Student: The target is aldehyde ferredoxin oxidoreductase C-terminal domain-containing protein.

Target sequence: MTRDYRDIGSGKVLSINISGNEFLGKITLGLWDKLGFAPKTEEDCKIVGRICRNYLKYQEWQEYSSFKYFQEKCGLEKLSKYDIEWLEEVADFFENAKGIDPDY

Starting nanobody sequence: EVQLVESGGGLVQPGGSLRLSCAASGFPIYRATMSWVRQAPGKGLEWIGRILPAGMVRYNPSLKSLVTISRDNSKNTLYLQMNSLRAEDTATYYCAKSDNGFGGGSDSDYDADYWGQGTTVTVSS

Backbone model:
């Protein structure tokens, strides 16, 4: 199921599908799931956004490194061009969010 | 039913400007990655750029200074603004919808699920 997330600060909406939810659960090491798939405070949004940004940064640096080993151990696939752009948008969204509307 | 209808094409003089529209129906435009692609007569497809669901825009580097992609979510409409048009910008311009969810994309700028019929732009004196 695709869910819409509205930032209470900007009013911007982000949509995340089932596969995106699973990916966020994996790279946040379960934090995404503990937050109920919706970080509701600014602090939790920044944490999720920072994790997404760090994942992108490590993927750029270290294709053959310990990051690649981490991907294999967690069952993570190499991101396509579109998936990288998706994750960049997710990172930007949460890094700048004031919180997600709980009733949205 | 997903439908994409381009409009705004026509004849324009070199140096002119033109704004193309793509009216989308059957889905909220903010849930998709939307692209502009063009095809000059006798040539292959050339990707212009795309706008992602939360508004991030990616451009073909060779066209970045000449075009602006925007949208109006309340009208469910995608736009392409083109400036300083030249004869080589003569083409049919298509809008396209891609599934923008994680795992649904590809490495290709031309991989889209739905295409409009196109609108023709002719740049001629």
């Amino acid at each position: 199921m695709t869910r819409d997330y509205r930032d209470i600060g900007s009013g911007k909406v982000l949509s995340i599908n089932i596969s995106g939810n699973e990916f966020l659960g994996k790279i946040t090491l379960g934090l995404w799931d503990k937050l109920g798939f919706a970080p509701k405070t600014e602090e939790d949004c920044k944490i999720v956004g920072r994790i997404c940004r760090n994942y992108l940064k490590y993927q750029e640096w270290q294709e053959y490194s310990s990051f690649k080993y981490f991907q294999e151990k967690c069952g993570l696939e190499k991101l396509s061009k579109y998936d990288i752009e998706w994750l960049e948008e997710v990172a930007d969204f949460f890094e700048n969010a004031k919180g997600i509307d709980p009733d949205y | 039913e997903v439908q994409l209808v381009e409009s705004g094409g026509g004849l324009v003089q070199p140096g002119g400007s033109l704004r193309l529209s793509c009216a989308a129906s059957g889905f909220p435009i903010y849930r998709a990655t939307m692209s502009w692609v063009r095809q000059a007569p006798g040539k292959g497809l050339e990707w212009i750029g795309r706008i992602l669901p939360a508004g991030m825009v990616r451009y073909n580097p060779s066209l970045k200074s000449l075009v602006t992609i925007s949208r109006d979510n309340s009208k469910n409409t995608l736009y392409l603004q083109m400036n300083s048009l030249r004869a080589e910008d003569t083409a049919t311009y298509y809008c396209a919808k891609s599934d923008n969810g994680f795992g649904g994309g590809s490495d290709s700028d031309y991989d889209a699920d739905y295409w409009g019929q196109g609108t023709t732009v002719t740049v001629s004196s």

Tutor: Every structure and effect on binding here comes from computation, not experiment.

Student: Numbering each chain sequentially, what does the binder edit Arg58His in CDR2 do?

Tutor: Predicted binding is essentially unchanged, so the start remains the running best. Histidine still rests against target Glu85 but loses arginine's salt bridge to Glu88, suggesting that bridge is dispensable.

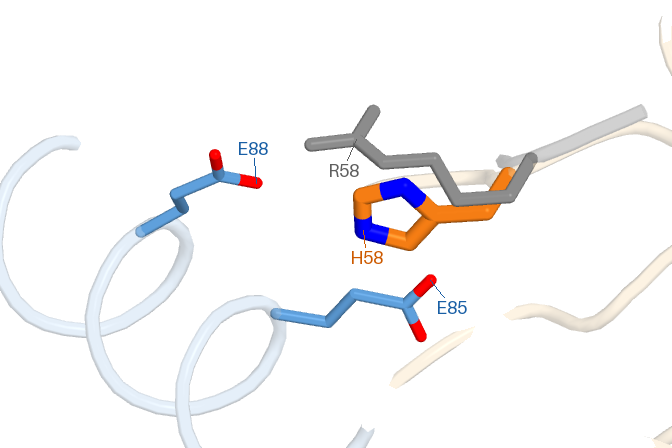
Arg58His beside target Glu85 and Glu88, with the old side chain gray, the new orange and the target blue. Dashes in these pictures mark polar contacts in a single prediction; the text follows the consensus of the predictions, so the two can differ.

Student: What about Arg31Tyr in CDR1 with Leu52Met in CDR2?

Tutor: The pair is predicted to impair binding and is dropped. Arg31 forms a salt bridge with target Asp4, which tyrosine cannot replace, and Leu52 lies against target Glu85 and Glu89. This design has no reliable structure, so its contacts are unknown.

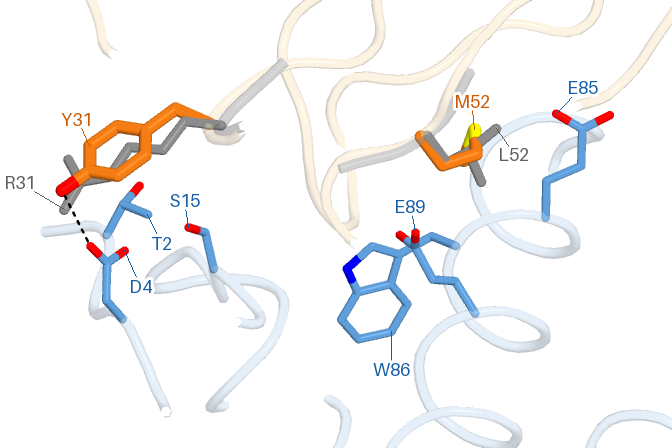
Arg31Tyr and Leu52Met near target Asp4, Glu85 and Glu89.

Student: And Pro53Asn in CDR2?

Tutor: It is predicted to improve binding and becomes the running best. Proline only grazes target Val13 and Glu89. Asparagine hydrogen-bonds to the target's Ser15 backbone, while its own backbone bonds to Glu89. Proline lacks both a backbone NH and a polar side chain, which probably explains the gain.

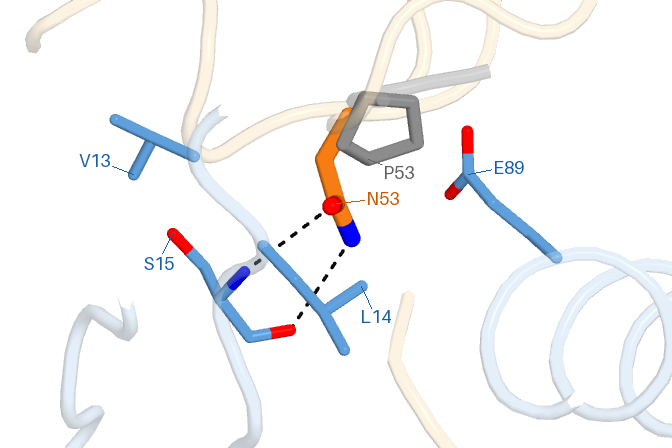
Pro53Asn with target Val13, Ser15 and Glu89.

Student: Suppose we add Leu52Asp, plus Asn100Tyr and Gly104Ala in CDR3?

Tutor: Predicted binding is severely impaired, and the binder cannot be placed reliably. In the running best, Asn100 touches target Tyr82 and Gly104 brushes target Asp83. Asp52 would bring negative charge beside target Glu85 and Glu89, so repulsion is plausible, though no edit is isolated.

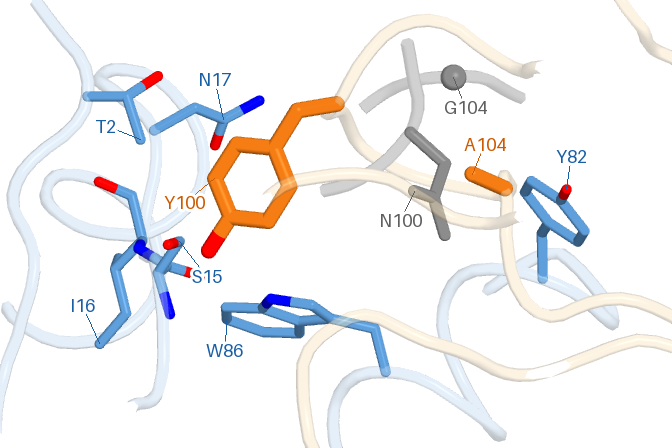
Asn100Tyr and Gly104Ala overlaid on the earlier pose, near target Asn17, Tyr82 and Trp86.

Student: How do Arg31Thr, Arg50Tyr and Asn53Tyr fare?

Tutor: They are predicted to impair binding greatly. They remove the arginines that pair with target Asp4 and Glu85, and the asparagine that reaches target Ser15. Any of these losses could matter, but there is no dependable structure to check.

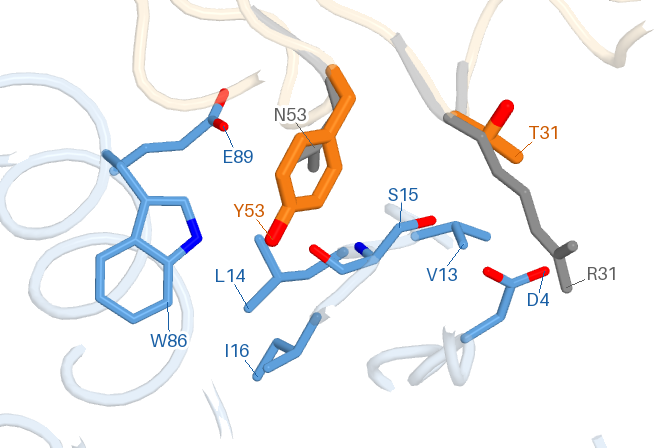
Arg31Thr and Asn53Tyr overlaid on the earlier pose, near target Asp4, Ser15 and Glu89.

Student: What happens with Leu52Ser and Asn100His?

Tutor: Modelled binding is heavily impaired, and the pose is uncertain. Serine may be too small to replace leucine against target Glu85 and Glu89, although histidine might also disturb the contact with target Tyr82.

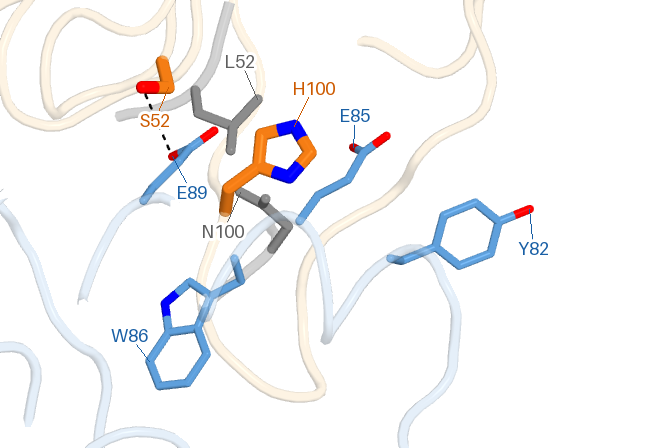
Leu52Ser and Asn100His with target Tyr82, Glu85 and Glu89.

Student: And Phe102Arg, Gly105Ser and Asp109Glu, all in CDR3?

Tutor: This design is predicted to impair binding. Phe102 nestles among target Ser19, Gly20, Phe23, Leu79, Asp83 and Trp86. Arginine adds salt bridges to target Glu77 and Asp83, but loses the Leu79 contact and a backbone hydrogen bond to Asn17. Ser105 makes little contact, Glu109 keeps the salt bridge to target Lys81, and other loop residues lose contacts with target Tyr82 and Asp83. This partly hydrophobic pocket may suit a ring better than a charge.

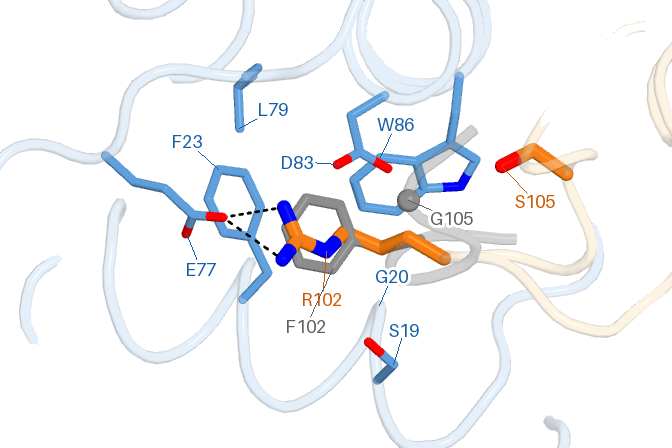
Phe102Arg and Gly105Ser among target Phe23, Glu77, Asp83 and Trp86.

Student: What do Gly55Ala in CDR2 and Gly105Ile do?

Tutor: They sharply impair predicted binding, leaving no trustworthy pose. Gly55's backbone bonds to target Glu89, and Gly105 skims target Ser80 and Asp83. Either position may need a backbone shape that larger residues disfavor.

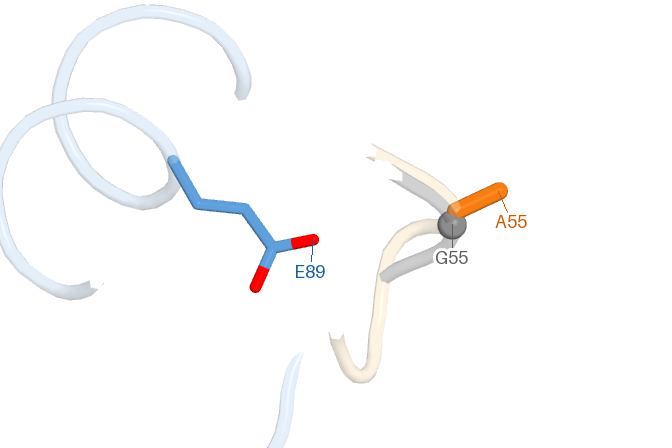
Gly55Ala beside target Glu89.

Student: How about Arg31Thr, Phe102Asn and Asp107Phe?

Tutor: A large impairment of binding is predicted. The edits remove the charge facing target Asp4, the pocket-filling ring, and the CDR3 aspartate that bonds to the target's Lys81 backbone. The new contacts are uncertain, and the effects cannot be separated.

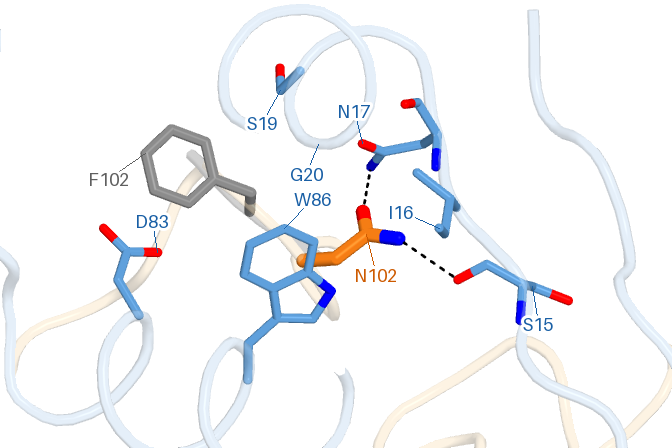
Phe102Asn among target Asn17, Ser19, Asp83 and Trp86.

Student: And Asp107Glu with Asp109Tyr?

Tutor: These are predicted to impair binding severely, with no clear pose. Both aspartates hold target Lys81, Asp107 by its backbone and Asp109 by its charge. Lengthening one and neutralizing the other may undo that grip.

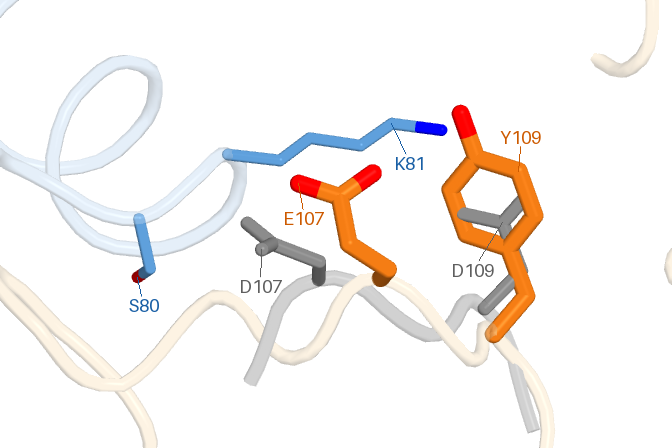
Asp107Glu and Asp109Tyr overlaid on the earlier pose, near target Ser80 and Lys81.

Student: What comes of Asn53Thr with Gly103Arg in CDR3?

Tutor: They are predicted to improve binding greatly, and both enter the running best. Threonine keeps the hydrogen bonds to target Ser15 and Glu89 and now also presses against Ser15. Arg103 retains glycine's backbone bond to target Asp83. Elsewhere, binder Met56 trades target Asp92 for Glu85, and contacts around target Tyr82 rearrange. A snugger threonine may help, but neither edit can take the credit alone.

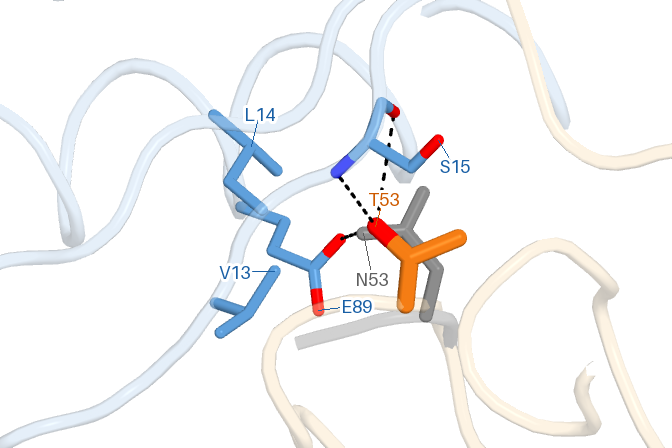
Asn53Thr with target Leu14, Ser15 and Glu89.

Student: From there, what about Ala54Met in CDR2, Phe102Ile and Asp109Tyr?

Tutor: Predicted binding is strongly impaired. Met54 adds contacts with target Lys12 and Phe93, but Ile102 loses target Asn17, Gly20 and Leu79. Tyr109 exchanges the salt bridge with target Lys81 for packing and a hydrogen bond to Glu85. Binder Tyr30 also lets go of target Asp4 and Val13. The new contacts apparently cannot repay these losses.

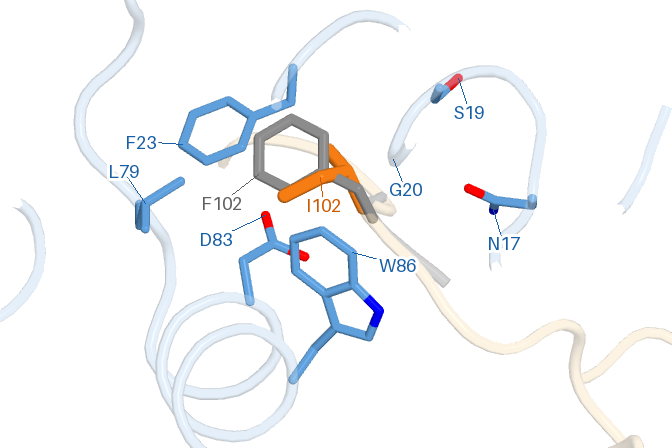
Phe102Ile among target Gly20, Phe23, Leu79 and Trp86.

Student: What does Arg58Asp do alone?

Tutor: It is predicted to impair binding drastically, and no reliable complex emerges. Arg58 sits by target Glu85 and Glu88. Since histidine gives up the salt bridge at no evident cost, the likelier problem is repulsion between aspartate and those glutamates.

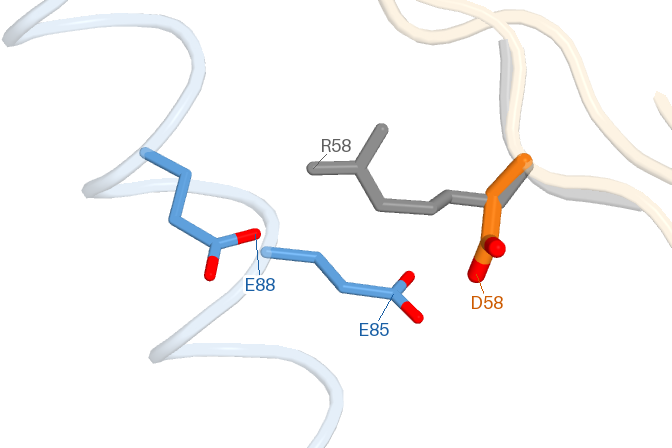
Arg58Asp overlaid on the earlier pose, beside target Glu85 and Glu88.

Student: And Asn100Thr with Asp109Leu?

Tutor: The prediction is impaired binding. Binder position 100 makes only glancing contact before and after, whereas Leu109 loses the salt bridge to target Lys81 and finds no lasting replacement. That loss seems the more probable cause.

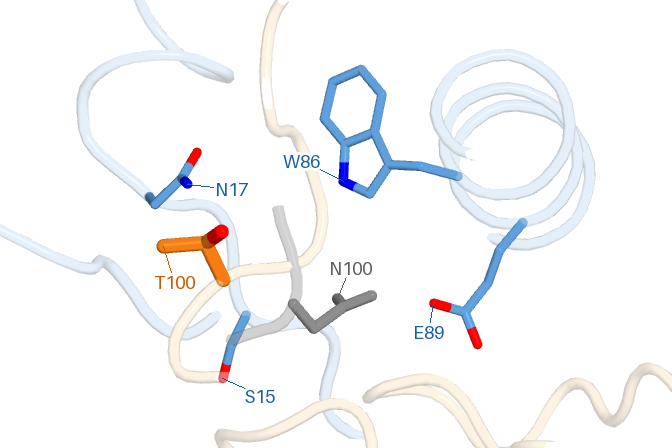
Asn100Thr near target Ser15, Asn17 and Trp86.

Student: What about Val57Thr in CDR2, with Asn100Gly and Tyr110Phe in CDR3?

Tutor: Together they are predicted to improve binding, giving a new running best. Binder positions 57 and 110 have no persistent target contact either way, and Gly100 only brushes target Ser15 and Tyr82. The gains lie elsewhere: Leu52 meets target Trp86, and the Gly101 and Phe102 backbones bond to target Tyr82 and Ser19 respectively, though binder Asp107 slips off Tyr82. Glycine may let the loop settle, but the edited residues' own contacts don't explain the result.

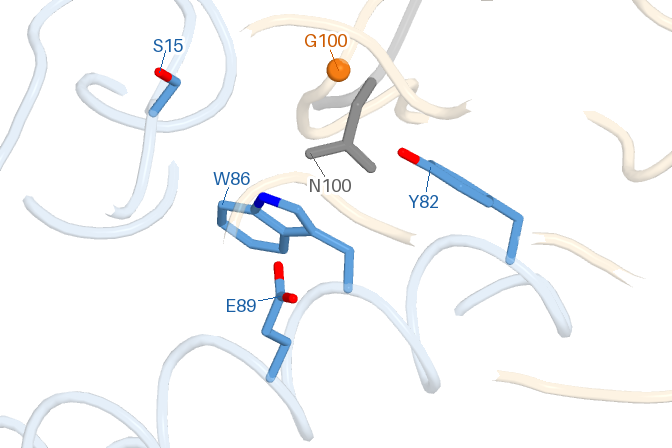
Asn100Gly near target Ser15, Tyr82 and Trp86.

Student: How do Leu52Gly, Gly105Tyr and Ser108Asp fare?

Tutor: They are predicted to impair binding substantially. Leu52 fits against target Tyr82, Glu85, Trp86 and Glu89, while glycine scarcely reaches Glu89. Binder position 105 stays peripheral and 108 stays unengaged, but Phe102 loses its bond to target Ser19. The missing leucine is the leading suspect.

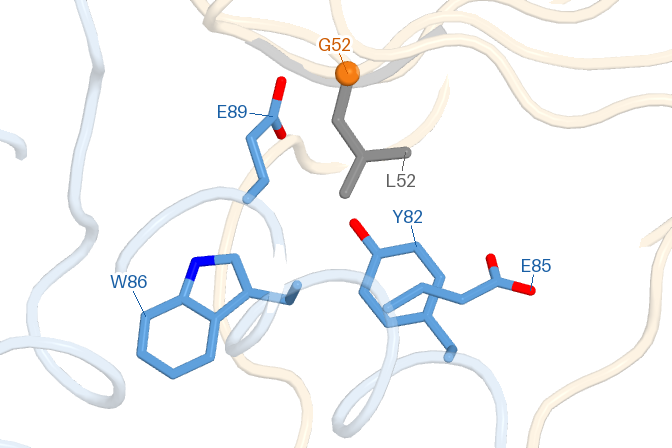
Leu52Gly with target Tyr82, Glu85, Trp86 and Glu89.

Student: Which design is best overall?

Tutor: The one carrying Pro53Thr, Val57Thr, Asn100Gly, Gly103Arg and Tyr110Phe, which is predicted to bind far better than the start.

Its sequence: EVQLVESGGGLVQPGGSLRLSCAASGFPIYRATMSWVRQAPGKGLEWIGRILTAGMTRYNPSLKSLVTISRDNSKNTLYLQMNSLRAEDTATYYCAKSDGGFRGGSDSDFDADYWGQGTTVTVSS

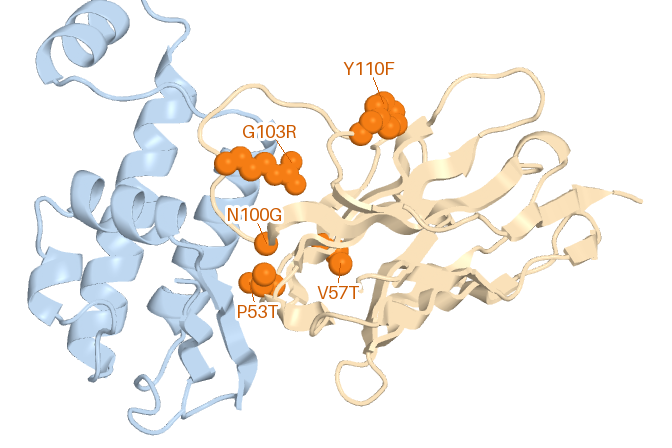
The final complex, with the target pale blue, the binder pale orange and side chains that differ from the start as orange spheres.

Student: So what does this target want from a binder?

Tutor: In CDR2, the predictions favor leucine at 52 against the target helix, a small polar residue at 53 reaching target Ser15, and a backbone from 53 to 56 free to hydrogen-bond with target Glu89. In CDR3, they favor phenylalanine at 102 in the pocket by target Phe23 and Trp86, and aspartates at 107 and 109 holding target Lys81. Binder Arg31 and Arg50 complement target Asp4 and Glu85. Gly100 and Arg103 belong to favored combinations, though their individual value is unknown.

The predictions argue against proline at binder position 53 and negative charge at 58. Less directly, since those edits come in groups, they also disfavor shrinking Leu52, replacing the ring of Phe102 or removing the charge at 109, even when a design gains contacts elsewhere.